# Design review: a minibinder against a bacterial zinc-binding protein

The target, a zinc-binding protein from bacteria: MTAAKRVVIVPCSGIGKTYGSVSREAAYDVTGDLRPDTTQLVPLSLLVLGDEPARAAIAGSQAITIDGCKLACATKMVKESGGEVARDYAVLDVYRRYKQFKPQGIAELNEGGQQLAQALAQEIAQDVDALTPTRLRAPSPIERGEKAGGQHG

The starting minibinder, 63 residues long: DNYIEELVIRVLKKGPHRRIEQDYLDYKYWKLRVNKLGGSKEEREDLKNFEKEFIKLLKRELQ

Co-folded model of the target and the binder:
């Protein structure tokens, strides 16, 4: 646990933008449901505010960023906080791959937006698996001697 | 704004809701930024539009 950090998921903090909402929903799906043991969510707003636990989570960690526009604020802030951006997503590019899931809404996503976020979350989960050392995904007799938390993927 | 905070507290008393918690965190950050730094016209409009939709969502969750 102390030898390796979880993959950090940093979504866009844009609250008045549909793509911002898609990014946050995807991050929640990954960190809460798909890979809860190997990821953690760090809100971009906390990094900007200089929150010490958020910065500590980023420093020296591998991150996956999800930006709602081409300004790439989440990507830039992770780099400024000492993290390594292993993969960066732009929601527009994701939508181009899943055109059937048209997102609408800013505080609450429509069905298309929820489906787009779910598709994005599945892509991120694959990235997480590729970034996670095999012993962290499979239980180690040295560390625990127990199961690794079931059927995550 | 105390009104939105009051609504969020009431919704979260009914049970945890990660999206509402996350959105409220980001909302507070943006409101602070706009109030402190003067925010662009687009940022002010984004905040205003979010407030309207967020209040509607919160009220629906309370019913």
């Amino acid at each position: 646990m102390t030898a390796a950090k979880r993959v950090v998921i940093v979504p866009c903090s844009g609250i008045g933008k549909t793509y911002g909402s898609v990014s946050r929903e995807a991050a929640y799906d990954v960190t809460g449901d798909l890979r809860p043991d190997t990821t953690q969510l760090v809100p971009l707003s906390l990094l900007v505010l200089g929150d010490e636990p958020a910065r500590a989570a980023i420093a020296g960690s591998q991150a996956i960023t999800i930006d709602g526009c081409k300004l790439a604020c989440a990507t830039k802030m992770v780099k400024e906080s000492g993290g390594e951006v292993a993969r960066d997503y732009a929601v527009l590019d994701v939508y181009r791959r899943y055109k059937q899931f048209k997102p609408q809404g800013i505080a609450e996503l429509n069905e298309g937006g929820q489906q787009l976020a779910q598709a994005l979350a599945q892509e991120i989960a694959q990235d997480v698996d590729a970034l996670t050392p095999t012993r962290l995904r499979a239980p180690s007799p040295i560390e625990r001697g127990e199961k690794a938390g079931g059927q995550h993927g | 704004d105390n009104y939105i905070e009051e609504l969020v507290i009431r919704v979260l008393k009914k049970g945890p809701h990660r999206r509402i918690e996350q959105d409220y965190l980001d909302y507070k950050y943006w409101k602070l930024r706009v109030n402190k730094l003067g925010g662009s016209k687009e940022e002010r409009e984004d905040l205003k539009n979010f407030e309207k939709e967020f209040i509607k969502l919160l009220k629906r969750e309370l019913q």

The binder meets the target with its second and third helices. Helix 2 lies against the target's charged Arg24 and Glu25 and a largely nonpolar stretch from Pro43 to Leu49. Helix 3 faces two target loops, one carrying Ile15 and Lys17, the other Ile106, Ala107 and Glu108.

All structures here are modeled, and every statement about binding is a prediction from the computed interface, not a measurement. Each step makes one mutation in the template, meaning the best design so far, and is compared with it.

## The loop contacts and the middle of helix 2

Step 1, E53F, leaves predicted affinity about the same. The binder's Glu53, on helix 3, hydrogen-bonds to the backbone of target Ile106 and Ala107 and rests against Ile106. Phenylalanine keeps only the packing. Either the hydrogen bonds add little or the ring's nonpolar surface makes up for them.

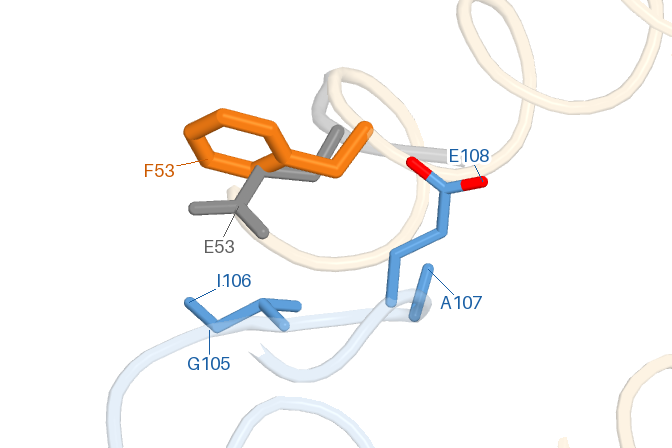
E53F beside target Ile106 and Ala107, with the old side chain in gray, the new one in orange and target residues in blue. The close-ups each come from a single predicted structure, whose polar contacts are dashed; the text goes by what most predictions agree on, which may be fewer bonds.

Step 2 tries E53Q, which also ranks level with the template. Glutamine preserves both the backbone hydrogen bonds and the contact with target Ile106, so a negative charge appears unnecessary here.

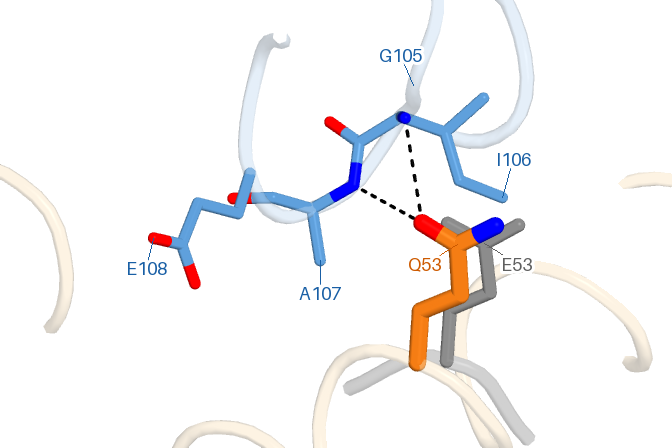
E53Q next to the target segment from Gly105 to Glu108.

In step 3, E42I makes no appreciable difference to the ranking. The binder's Glu42, on helix 3, forms a salt bridge with target Lys17, which isoleucine only grazes. The loss may be cheap because the binder's Asp46 also pairs with that lysine.

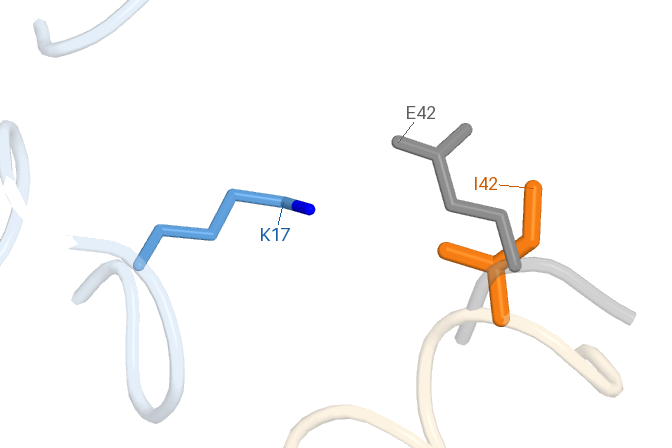
E42I and target Lys17.

Step 4 is L25F, and predicted affinity is essentially unchanged. On helix 2, the binder's Leu25 sits against target Pro43 and Leu46, while phenylalanine touches Leu46 alone. The salt bridge from binder Asp26 to target Arg24 also disappears, without an evident net cost.

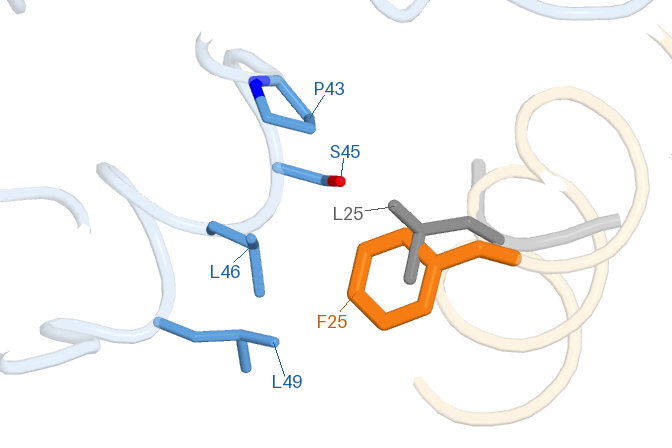
L25F with target Pro43, Ser45, Leu46 and Leu49.

With E42Q in step 5, the calculation again shows no preference. Glutamine is close to glutamate in shape, but it gives up the salt bridge and scarcely reaches target Lys17. Together with E42I, this suggests that the ion pair is dispensable.

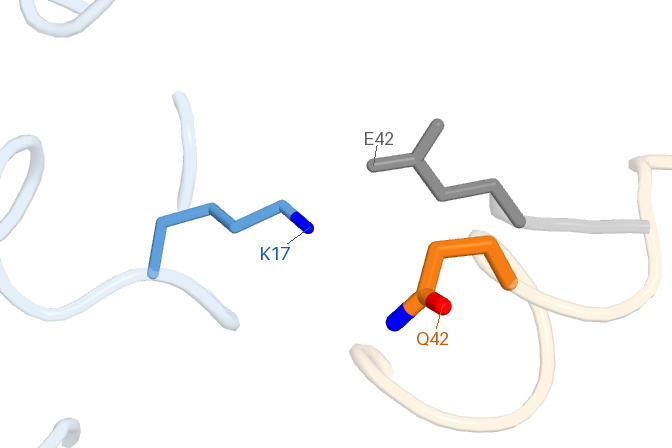
E42Q near target Lys17.

Step 6, D26K, ranks far lower. The binder's Asp26 forms a salt bridge with target Arg24, hydrogen-bonds to Ser45 and lies against Ser13 and Ile15. The lysine variant cannot be placed reliably on the target, so its contacts are unknown. A long, positive side chain beside Arg24 plausibly brings repulsion.

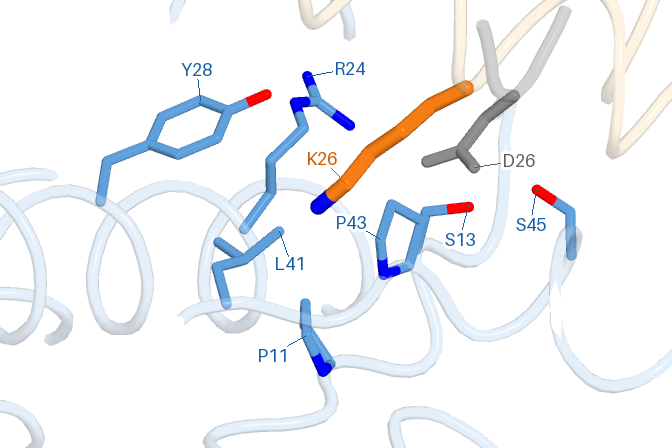
D26K among target Ser13, Arg24, Tyr28 and Ser45.

For L25A in step 7, predicted affinity decreases. The model settles on no dependable binding arrangement, but alanine is probably too short to cover target Pro43 and Leu46 as leucine does. Since phenylalanine is tolerated, this template seems to need some nonpolar bulk at position 25. The starting design remains the template.

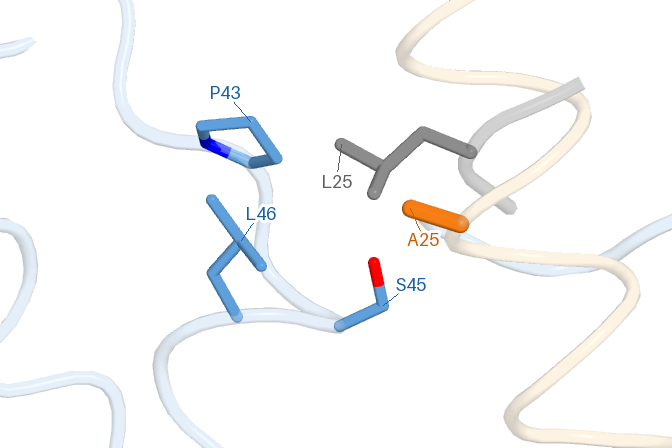
L25A opposite target Pro43, Ser45 and Leu46.

## The patch around target Val48 and Leu49

Step 8 introduces R33M, which is favored by the calculation. The binder's Arg33, on helix 2, has no stable partner on the target, whereas methionine settles against Ser45, Val48 and Leu49. A flexible, uncharged side chain likely suits this mostly hydrophobic surface better than a charged group that prefers water.

Other contacts shift too, and may contribute. Binder Arg18 gains packing against target Gly32 and a salt bridge with Asp33, and binder Asp26 trades packing on target Ser13 for Arg24. Binder Leu25 leaves target Pro43 and Leu46. R33M is carried forward.

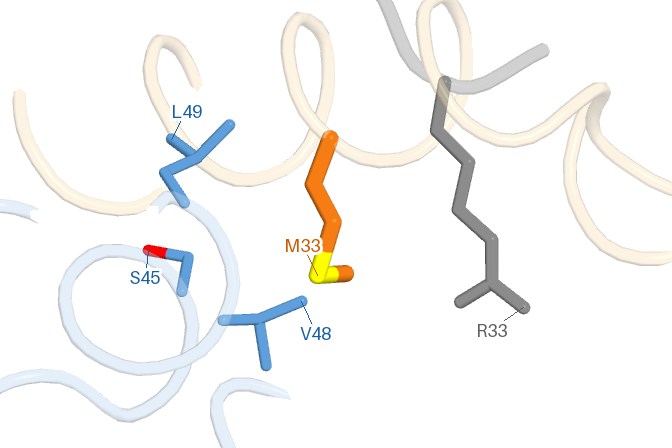
R33M with target Ser45, Val48 and Leu49.

## Around target Tyr28 and Ile15

Q22L, in step 9, ranks lower than the new template. The binder's Gln22, on helix 2, leans on target Tyr28, while leucine holds no lasting contact. Binder Arg18 moves from target Gly32 and Asp33 to Tyr28, and binder Arg19 stops packing against target Glu25. Binder Leu25 regains its earlier contacts, apparently without making up the difference.

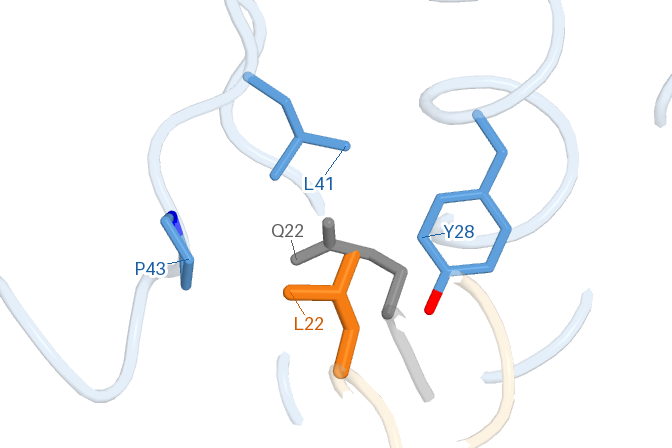
Q22L near target Tyr28, Leu41 and Pro43.

In step 10, W30F increases predicted affinity. In the template, the binder's Trp30 spreads from helix 2 over target Ser13, Gly14 and Ile15, whereas phenylalanine meets only Ile15. Binder Tyr29 picks up target Pro43, while binder Tyr27 and Asp46 lose target Ile15 and Gly16, respectively. The smaller ring may let the helix seat more comfortably, though the contacts alone do not explain the gain. W30F joins R33M in the template.

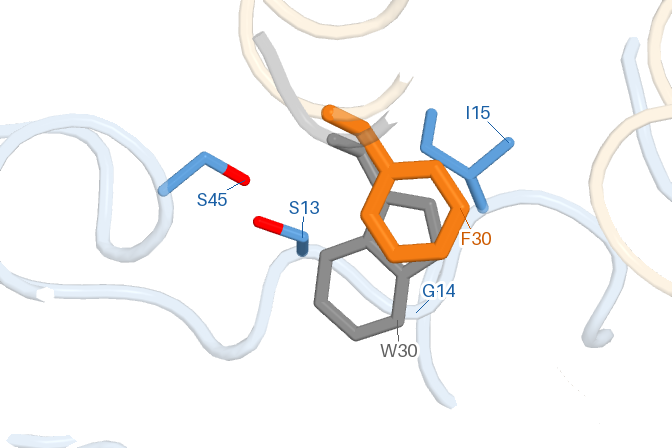
W30F beside target Ser13, Gly14, Ile15 and Ser45.

Step 11, F50D, is strongly disfavored by the calculation. The binder's Phe50, on helix 3, spans both target loops by touching Ile15, Ile106 and Ala107. With aspartate, no trustworthy pose emerges. The likely cause is the exchange of a broad hydrophobic ring for a small charged group that is costly to bury among nonpolar residues.

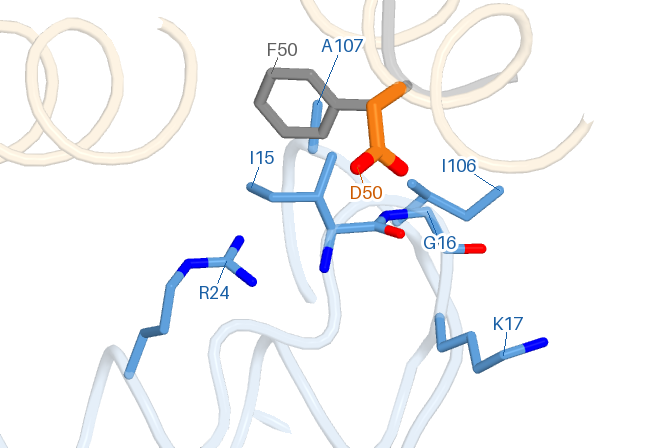
F50D, laid onto the earlier design's pose, with target Ile15, Ile106 and Ala107.

Step 12 makes Q22F, and predicted affinity is much lower. In this template, the binder's Gln22 both packs against target Tyr28 and makes a backbone hydrogen bond to it. Phenylalanine keeps the packing and reaches target Leu41, but the hydrogen bond is gone, as is the contact between binder Leu57 and target Glu108. The rigid ring may displace the binder's backbone.

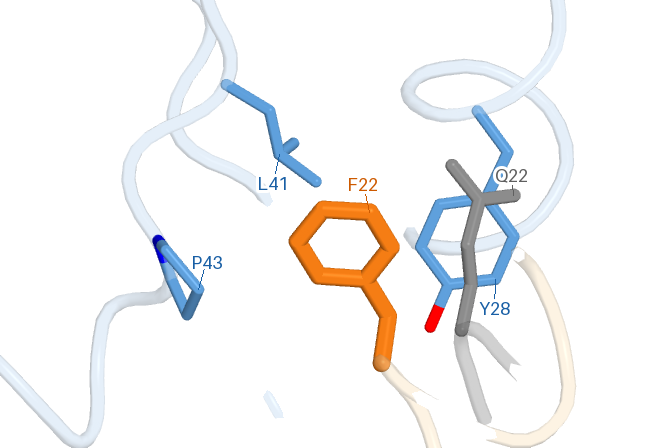
Q22F with target Tyr28, Leu41 and Pro43.

Q22V follows in step 13 and ranks far lower as well. Valine still touches target Tyr28 but lacks the backbone hydrogen bond. Binder Arg19 loses its packing against target Glu25, although binder Asp26 gains a salt bridge with target Arg24. Three hydrophobic replacements of different shapes are now disfavored, which suggests that position 22 prefers a flexible side chain with a polar end. Valine's low helix propensity may add to the penalty.

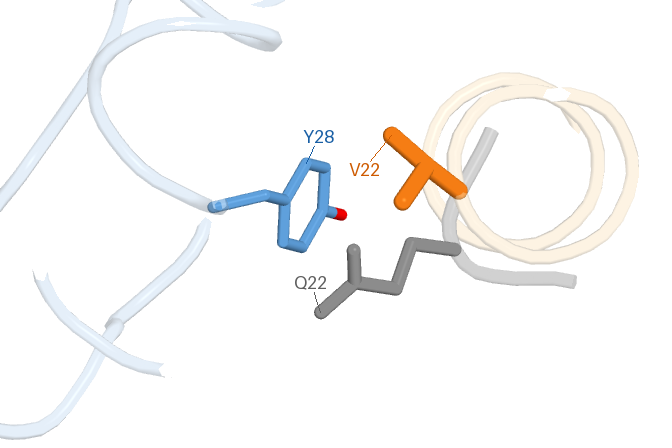
Q22V next to target Tyr28.

With D26E in step 14, predicted affinity is higher. By this point the binder's Asp26 rests against target Arg24 and hydrogen-bonds to Tyr28. Glutamate, longer by one methylene, loses that bond but packs against Arg24, Tyr28 and Pro43 together. Binder Asp23 also gains packing with target Tyr28, and binder Phe30 with target Ser13. The extra reach probably fills the site better. D26E is added to the template.

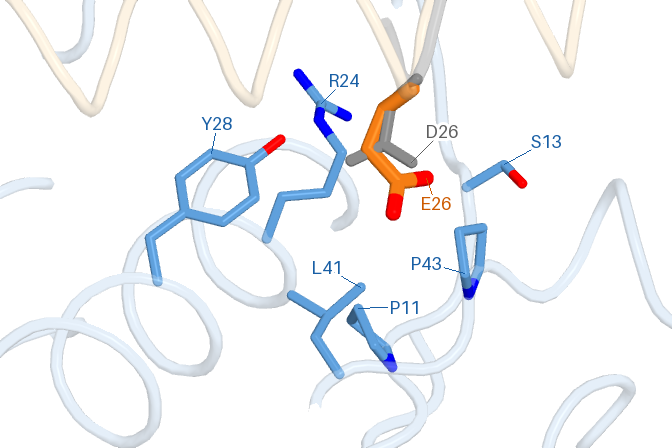
D26E among target Arg24, Tyr28 and Pro43.

## Target Ile106 and the helix bearing Arg24 and Tyr28

Step 15, N49Q, ranks about the same as the template. The binder's Asn49, on helix 3, just brushes target Ile106, and the longer glutamine makes fuller contact. Binder Asp23 also gains a backbone hydrogen bond to target Tyr28. These additions bring no clear predicted benefit, so Asn49 stays.

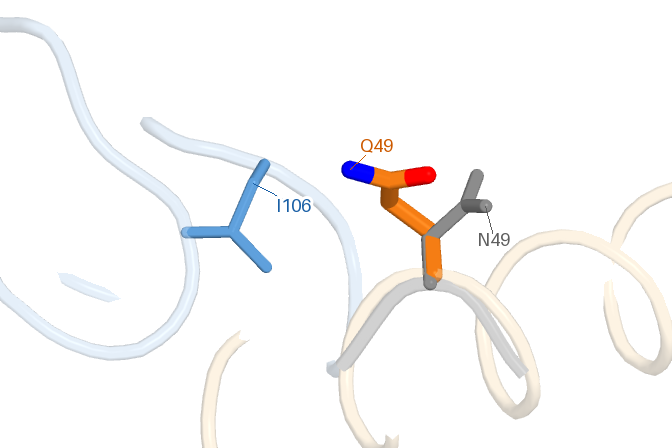
N49Q and target Ile106.

In step 16, Q22R leaves predicted affinity roughly where it is. Arginine keeps both the packing and the backbone hydrogen bond that glutamine makes with target Tyr28. Both side chains are unbranched near the backbone and end in polar groups, which fits the preference inferred for this position. The template retains Gln22.

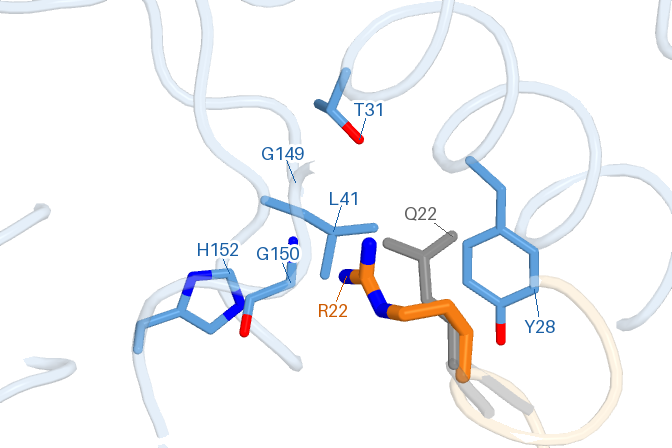
Q22R with target Tyr28, Thr31 and Leu41.

Step 17, E26Q, is neither favored nor disfavored. Like glutamate, glutamine lies against target Arg24 and Tyr28, though it misses Pro43. Removing the charge has little effect, so glutamate's advantage over aspartate more likely comes from length and packing than from attraction to Arg24. The template keeps Glu26.

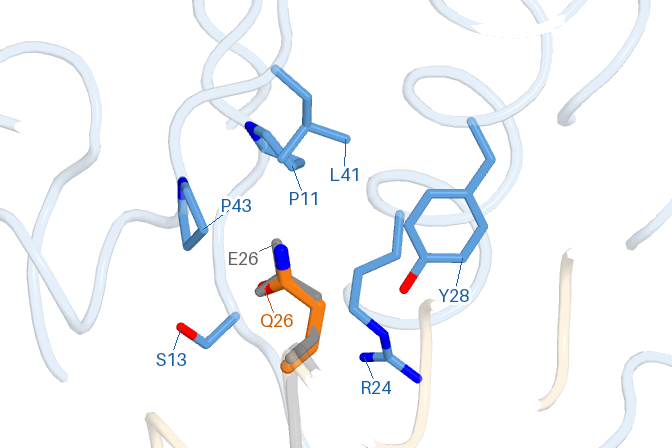
E26Q beside target Arg24, Tyr28 and Pro43.

## The whole interface

The best design of the series is R33M+W30F+D26E. It ranks far higher than the starting design, and its interface is predicted with confidence.

Its sequence: DNYIEELVIRVLKKGPHRRIEQDYLEYKYFKLMVNKLGGSKEEREDLKNFEKEFIKLLKRELQ

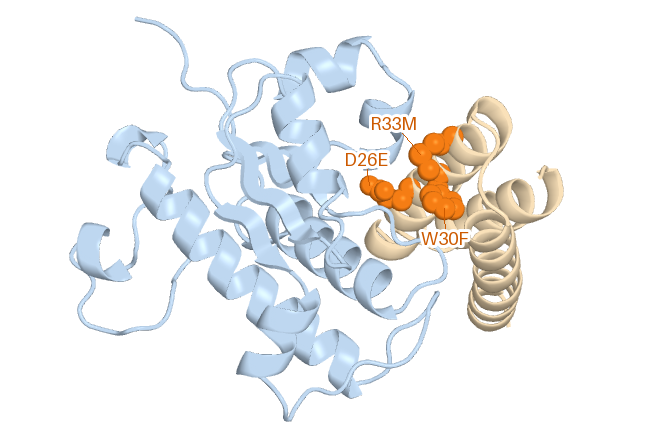
The final complex, with the target in pale blue, the binder in pale orange and the side chains changed by R33M+W30F+D26E as orange spheres.

The predictions favor a binder with a nonpolar center. On helix 2, that means methionine at position 33 against target Val48 and Leu49, and phenylalanine in preference to tryptophan at position 30, against target Ser13 and Ile15. On helix 3, it means keeping Phe50 between target Ile15 and Ala107. Facing target Arg24 and Tyr28, the calculation prefers polar side chains with some reach: glutamate or glutamine at binder position 26, and glutamine or arginine at 22.

Binder positions 42, 49 and 53 tolerate the replacements tried. Binder Arg18, Arg19, Asp23, Asp46 and Arg60 form modeled salt bridges with target Asp33, Glu25, Arg24, Lys17 and Glu108, respectively, but their individual worth is untested.

The predictions argue against lysine at binder position 26, aspartate at 50, and leucine, valine or phenylalanine at 22. Alanine at 25 is also disfavored, at least in the starting design, where that position touches the target.